The target was caffeoyl-CoA O-methyltransferase from a plant of the order Caryophyllales, possibly just one domain of the enzyme. Its binding site consisted of a β-strand available for backbone pairing, with neighboring loops and helices offering hydrophobic side chains.

Target sequence: MVLPADEGLFLSMLLKIMNAKKTIEIEVFTGYSVLNTALAVPDNGKVIAIDLNKEYYETGIPFIKKAGMEHKIDFIHGNAMQALNELIANGKEVGSFDFAFVDADKINYINYHKILLKLVKVGGIIAYDNTLWYGSVVAPEIFTT

Starting minibinder, 63 residues: MKKIRVEMDEVDGENVAYHVIKDGDEALLTVAFKVTVPSVEDFSEKERKIYKAIISLMEDLIQ

Predicted structure:
């Protein structure tokens, strides 16, 4: 069954099969997905992590450090669309990424997809997490009273 | 018991998307593979190897 833990295992195995080295992640919250990716890429691999919320990421840093993965991760504090557009404008980043992971507001996924297709190489992968909404299950407090 | 399945979207010359779906709900995970050709029949050896690996991993994880 595909669950958050099973999703992490799947992505980790895929990253290893691809021999992915340069990756990018959109909205990383406390850094669980970033840590999962960092563990799967080689020691010289790189994970660019983008999130507007720096404080949540900071709660995850001790776990990333304990795992020894801090050196693989570059955190960008900022708006995801702006950061992605700056990478495109740089030019050196176009077609340079092996893998992208998006776990963000679903209404922006099409906009992220258009830009990420420019940033990832041919044969690269973009993964989207869609598990946040099971309708009534996602909002149980609304239904309890 | 609810079923999990993998569906592949139509190849459009930029990517192929694979969706992990539970009981007709929206996809739980979508994996987009950037390709050079508009048809699975025209995949390069590398593209086809990755395609097969994605399918195999998804089938293994849902069993």

The starting binder paired its third strand with the target from Gly123 to Asn130 and rested its helix on the target helix bearing Phe10. Every structure and every effect on binding described here was computed, not measured.

## Trial 1: Val20 to Ile

Mutating binder Val20 to Ile made predicted binding much stronger. This second-strand valine had no consistent contact with the target, whereas isoleucine, one carbon larger, reached target Phe10. Binder Phe43 also gained contact with target Val122 and Gly123, and binder Ile54 with target Ile17. Fuller hydrophobic packing probably helped, and Ile20 was carried forward.

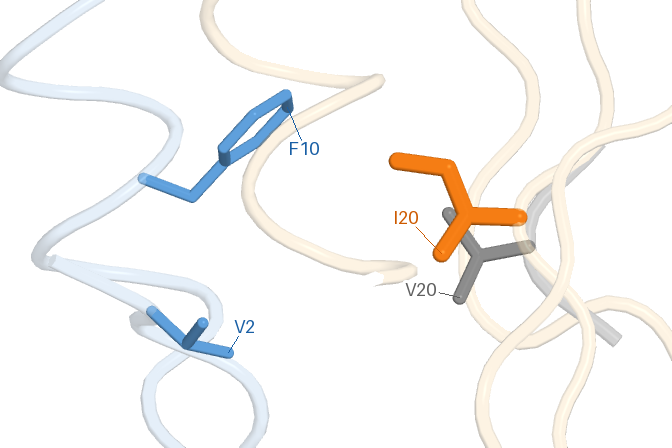
Val20 to Ile, with the old side chain in gray, the new one in orange, and target Val2 and Phe10 in blue. Throughout, dashed lines are the polar contacts of just the one model drawn; only those that persist from model to model count as bonds in the text.

## Trial 2: Glu47 to Leu

Glu47 to Leu, in the binder's helix, scored far below the running best. Glutamate had grazed target Val122, but leucine found no lasting partner. The binder shifted, bringing its Val11 and Val16 onto target Leu117, while its Tyr18 replaced Asn15 in hydrogen bonding to target His113. Binder Ile20 lost target Phe10. Leaving a hydrophobic side chain unpartnered may have been costly.

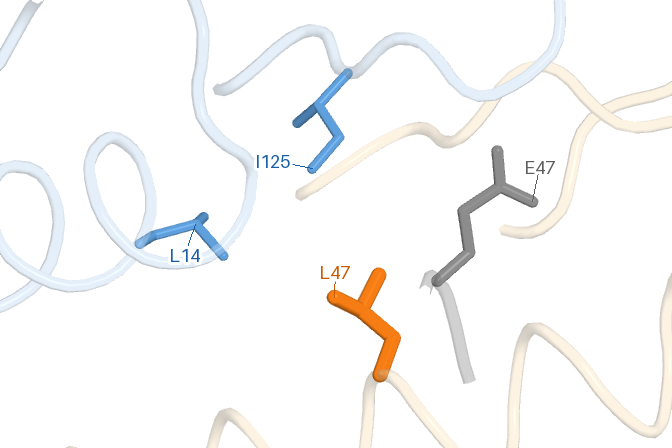
Glu47 to Leu near target Leu14 and Ile125, with the old binder overlaid on the new pose.

## Trial 3: Phe33 to Tyr

With third-strand Phe33 changed to Tyr, the binder was predicted to bind far worse. Tyrosine kept the contact with target Ile125 and added Gly123, but the binder moved, its Phe43 leaving target Gly123 and its Ile54 leaving target Ile17. The added hydroxyl may have fitted poorly in this nonpolar spot.

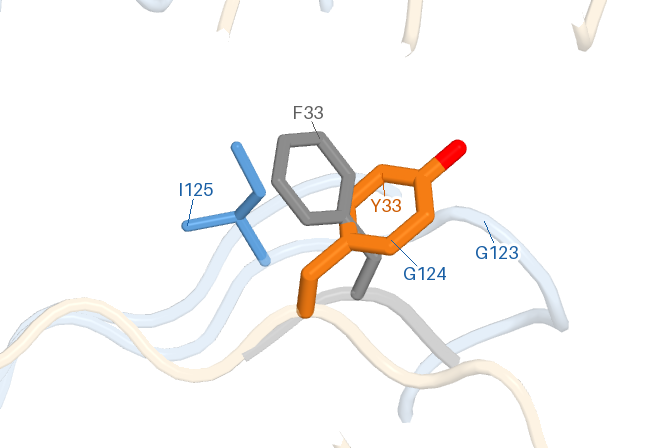
Phe33 to Tyr beside target Gly123, Gly124 and Ile125.

## Trial 4: Val40 to Ile

Val40 to Ile, in a binder loop, came out far behind in the prediction. Neither side chain held a contact with the target. The pose changed nonetheless, with binder Thr36 and Ala53 gaining contacts while Phe43 and Ile54 lost them, suggesting an indirect effect.

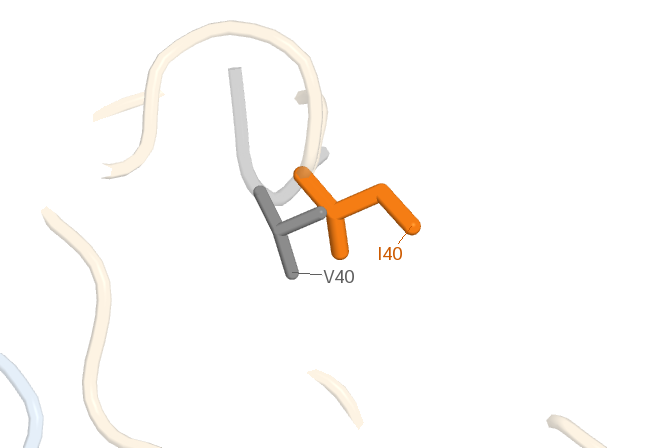
Val40 to Ile, with the old binder overlaid on the new pose and no target residue close enough to draw.

## Trial 5: Asp12 to Glu

Predicted binding was much weaker when binder Asp12 was mutated to Glu. This loop aspartate had no regular partner on the target, and with the longer glutamate the binder could not be placed reliably. The contacts did not explain the loss.

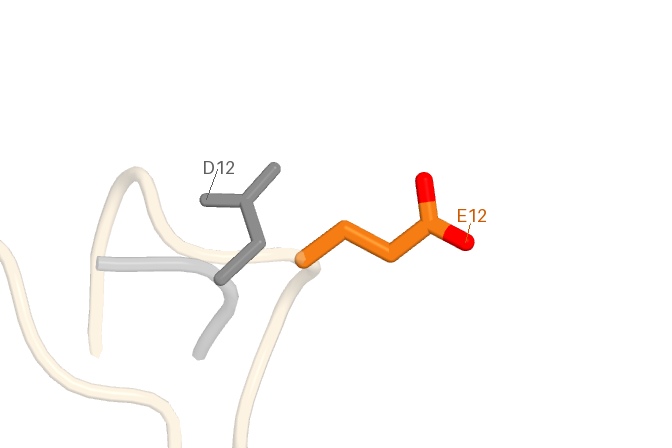
Asp12 to Glu, with no target residue near enough to show.

## Trial 6: Lys52 to Asp

The binder helix mutation Lys52 to Asp scored far below the running best. Neither residue engaged the target steadily, though contacts changed elsewhere, with binder Phe43 losing target Val122 and Gly123. Aspartate reverses the charge and is a poor helix former, so it may have unsettled the binder itself.

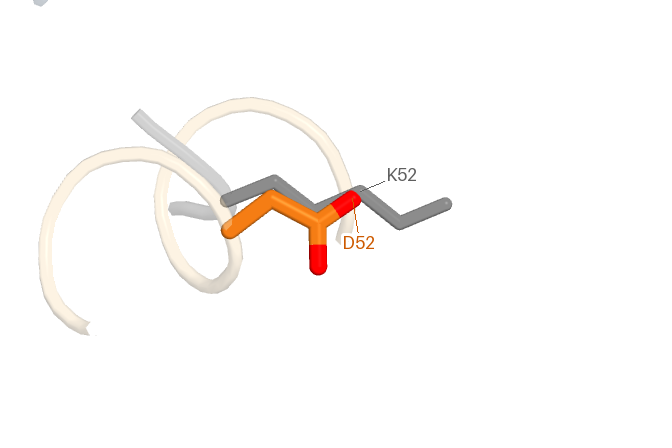
Lys52 to Asp, with no target residue within drawing range.

## Trial 7: Glu14 to His

Glu14 to His, in the binder's second strand, came out far ahead in the prediction. Both residues lay against target Leu117, but a largely neutral ring plausibly suited leucine better than a carboxylate did. The binder shifted, setting its Val11 and Val16 against Leu117, and its Tyr18 took over from Asn15 in bonding to target His113. Binder Ile20 left target Phe10.

Much the same rearrangement had accompanied the loss in trial 2, so it could not explain the gain alone. His14 joined Ile20 in the running best.

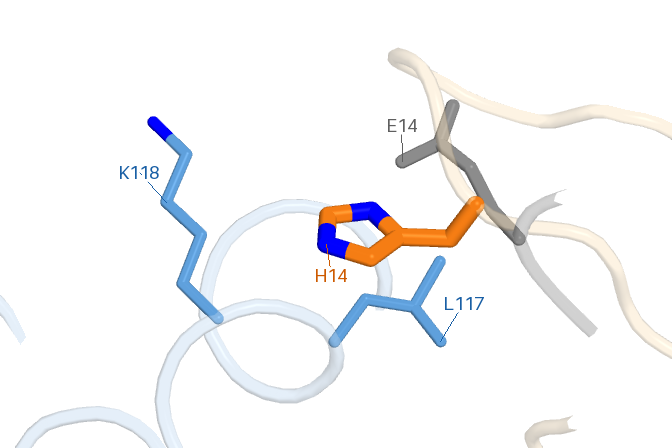
Glu14 to His beside target Leu117 and Lys118.

## Trial 8: Phe33 to Ala

Trimming binder Phe33 to Ala left predicted binding much weaker. The ring had rested on target Gly123, while alanine only brushed Gly124 and Ile125. Together with the tyrosine result, this suggested a need for a side chain both large and nonpolar.

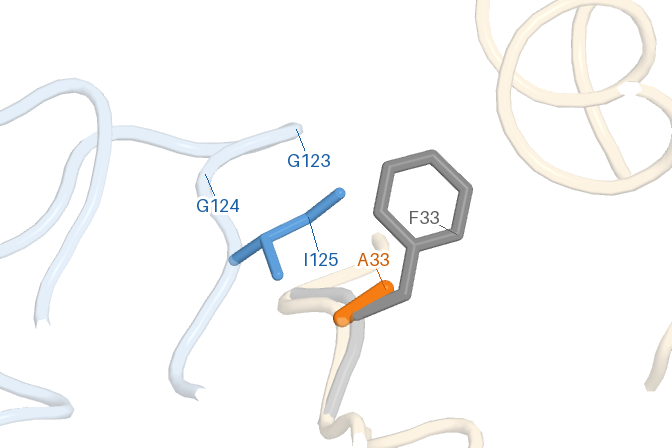
Phe33 to Ala with target Gly123, Gly124 and Ile125.

## Trial 9: Ala27 to Ser

Ala27 to Ser, in the binder's third strand, scored far below the running best. Alanine had made only glancing contact with target Asn130, and the serine design's placement was uncertain. There may have been little tolerance for an extra atom beside the paired backbones.

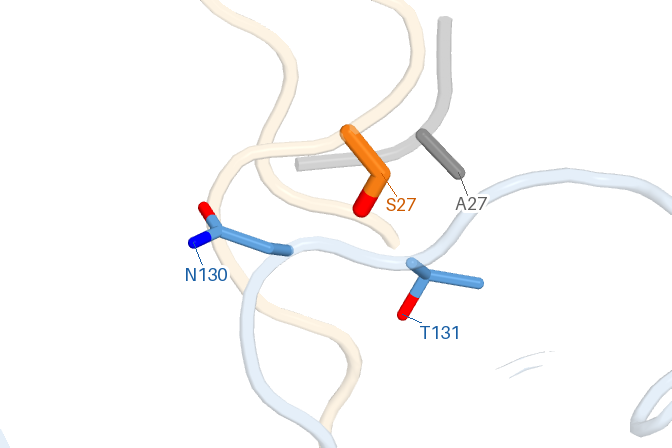
Ala27 to Ser near target Asn130 and Thr131.

## Trial 10: Lys34 to Ala

After Lys34 was mutated to Ala, the binder was predicted to bind far worse. This third-strand lysine had hydrogen bonded to the backbone of target Leu117 and Val120, lain along Lys121 and Val122, and paired its own backbone with Gly123 and Gly124. No dependable pose emerged with alanine, probably because a methyl group has neither lysine's reach nor its hydrogen-bonding amine.

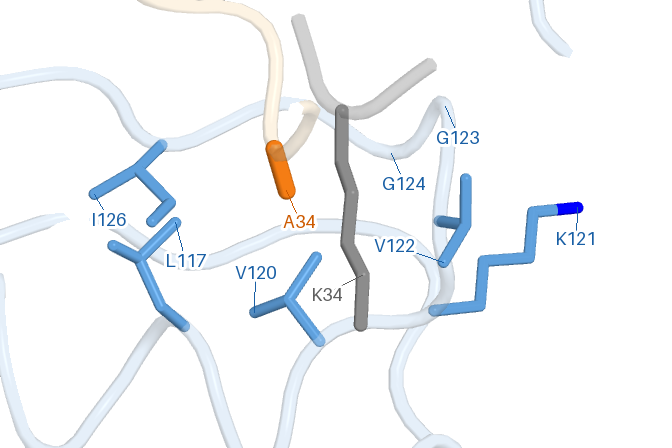
Lys34 to Ala with target Leu117, Val120 through Gly124, and Ile126.

## Trial 11: Asp12 to Glu

Binder Asp12 to Glu, now made with His14 present, scored above the running best. Aspartate by then just reached target Lys114, and the longer glutamate settled against it, plausibly helped by their opposite charges. Binder Val31 and Phe33 gained contact with target Ile125, and binder Ile50 with target Met18, although binder Thr30 and Thr36 lost some packing.

Glu12 was kept. The same mutation had fallen far behind in trial 5, so its value apparently depended on the pose that came with His14.

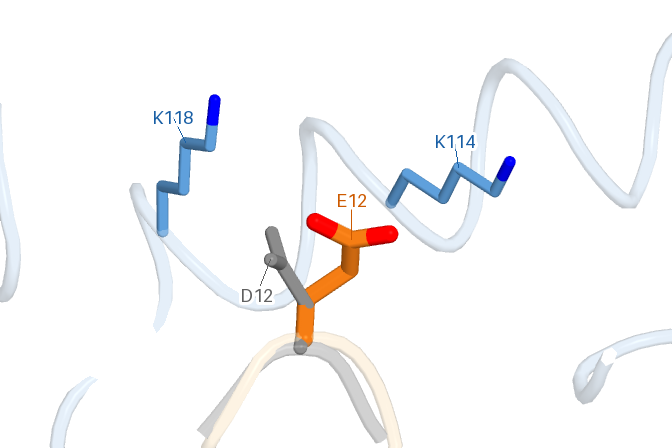
Asp12 to Glu beside target Lys114 and Lys118.

## Trial 12: Ala53 to Leu

Enlarging Ala53 to Leu in the binder's helix made predicted binding much weaker. Alanine had sat against target Ile17, and the leucine design could not be positioned with confidence. The larger side chain probably crowded the meeting of the helices.

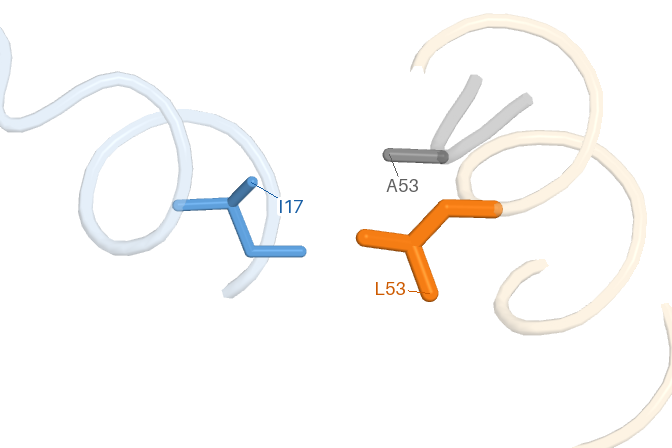
Ala53 to Leu next to target Ile17.

## Trial 13: Glu26 to Ile

Glu26 to Ile, in the binder's third strand, scored about level with the running best and was not kept. Glutamate had leaned on target Leu132, whereas isoleucine, though hydrophobic, made no persistent contact. That interaction seemed to contribute little.

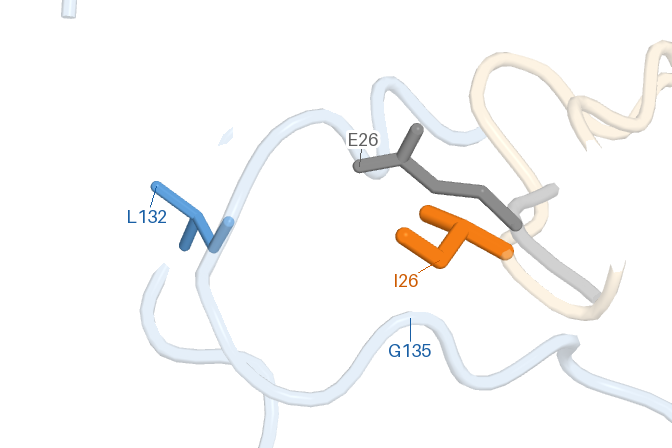
Glu26 to Ile near target Leu132 and Gly135.

## Trial 14: Glu7 to Leu

Predicted binding was essentially unchanged by Glu7 to Leu in the binder's first strand. Neither residue had a stable target contact, and binder Ile50 lost target Met18 at no evident cost. The running best retained Glu7.

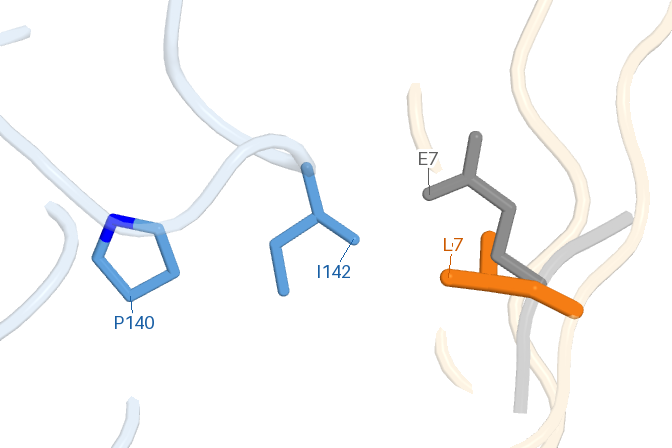
Glu7 to Leu with target Pro140 and Ile142.

## Trial 15: Lys34 to Arg

Binder Lys34 to Arg came out far behind in the prediction. Lysine's hydrogen bonds to the backbone of target Leu117 and Val120 gave way to an uncertain pose, although the positive charge remained. Since alanine had also fared poorly, the site appeared to depend on lysine's particular length and compact tip.

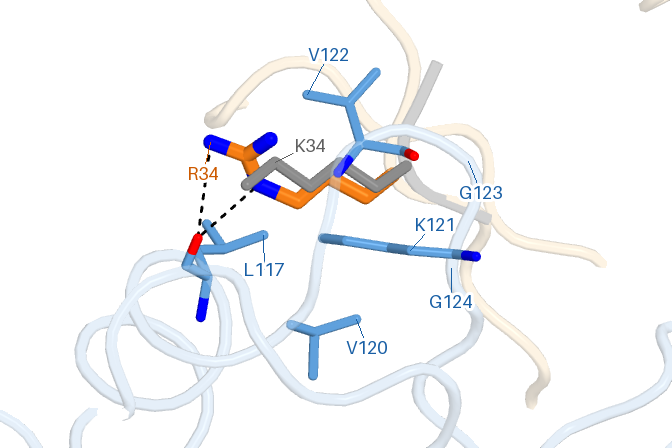
Lys34 to Arg with target Leu117 and Val120 through Gly124.

## Trial 16: Leu28 to Thr

Changing third-strand Leu28 to Thr gave a binder predicted to bind far worse. Leucine's backbone had hydrogen bonded to that of target Asn130, and the threonine design had no trustworthy placement. Threonine could in principle form the same bond, so that contact alone did not explain the result.

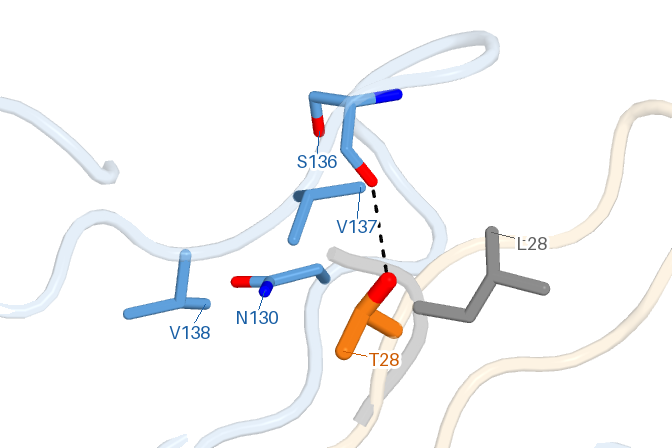
Leu28 to Thr near target Asn130, Ser136, Val137 and Val138.

## Trial 17: Ala27 to Thr

Binder Ala27 to Thr scored far below the running best. Alanine had lightly touched target Asn130, Leu132 and Val137. Threonine instead pressed on target Thr131, and binder Thr30 switched its hydrogen bond from target Asn130 to Thr131. As with serine, a larger, polar side chain may have disturbed the fit at this end of the strand.

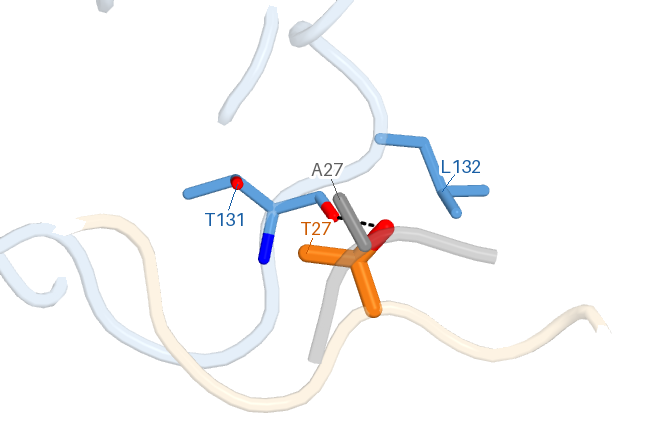
Ala27 to Thr beside target Thr131 and Leu132, with the old binder overlaid on the new pose.

## The final design and what the target favored

The overall best design combined Val20 to Ile, Glu14 to His and Asp12 to Glu. It was predicted to bind far better than the start, with a confidently modelled interface.

Final sequence: MKKIRVEMDEVEGHNVAYHIIKDGDEALLTVAFKVTVPSVEDFSEKERKIYKAIISLMEDLIQ

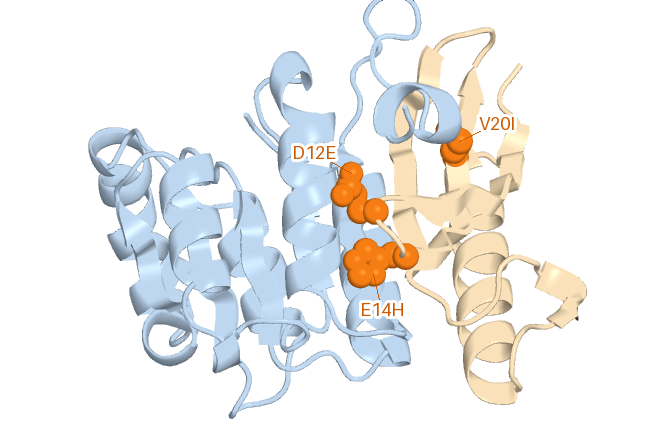
The whole final complex, with the target in pale blue, the binder in pale orange, and side chains that differ from the start as orange spheres.

The predictions favored a binder whose Leu28, Thr30, Ala32 and Lys34 paired their backbones with the target. Along that strand they preferred lysine at 34 to reach the target backbone, phenylalanine at 33, leucine at 28 and a small alanine at 27. Hydrophobic binder helix residues Ile50, Ala53, Ile54, Leu57, Met58 and Leu61 covered the target surface around Phe10, Leu14 and Ile17, with alanine preferred over leucine at 53.

Elsewhere on the binder, the predictions favored histidine at 14 against target Leu117 and, once it was present, glutamate at 12 against target Lys114. Binder Val11, Val16 and Tyr18 completed this patch. Isoleucine was favored at 20, although its contact with target Phe10 did not persist.

Binder positions 7 and 26 tolerated hydrophobic replacements without gain. The predictions argued against adding hydroxyls at 27 or 33, replacing Lys34 even with arginine, and assuming that positions with little target contact, such as 40, 47 and 52, were free to change.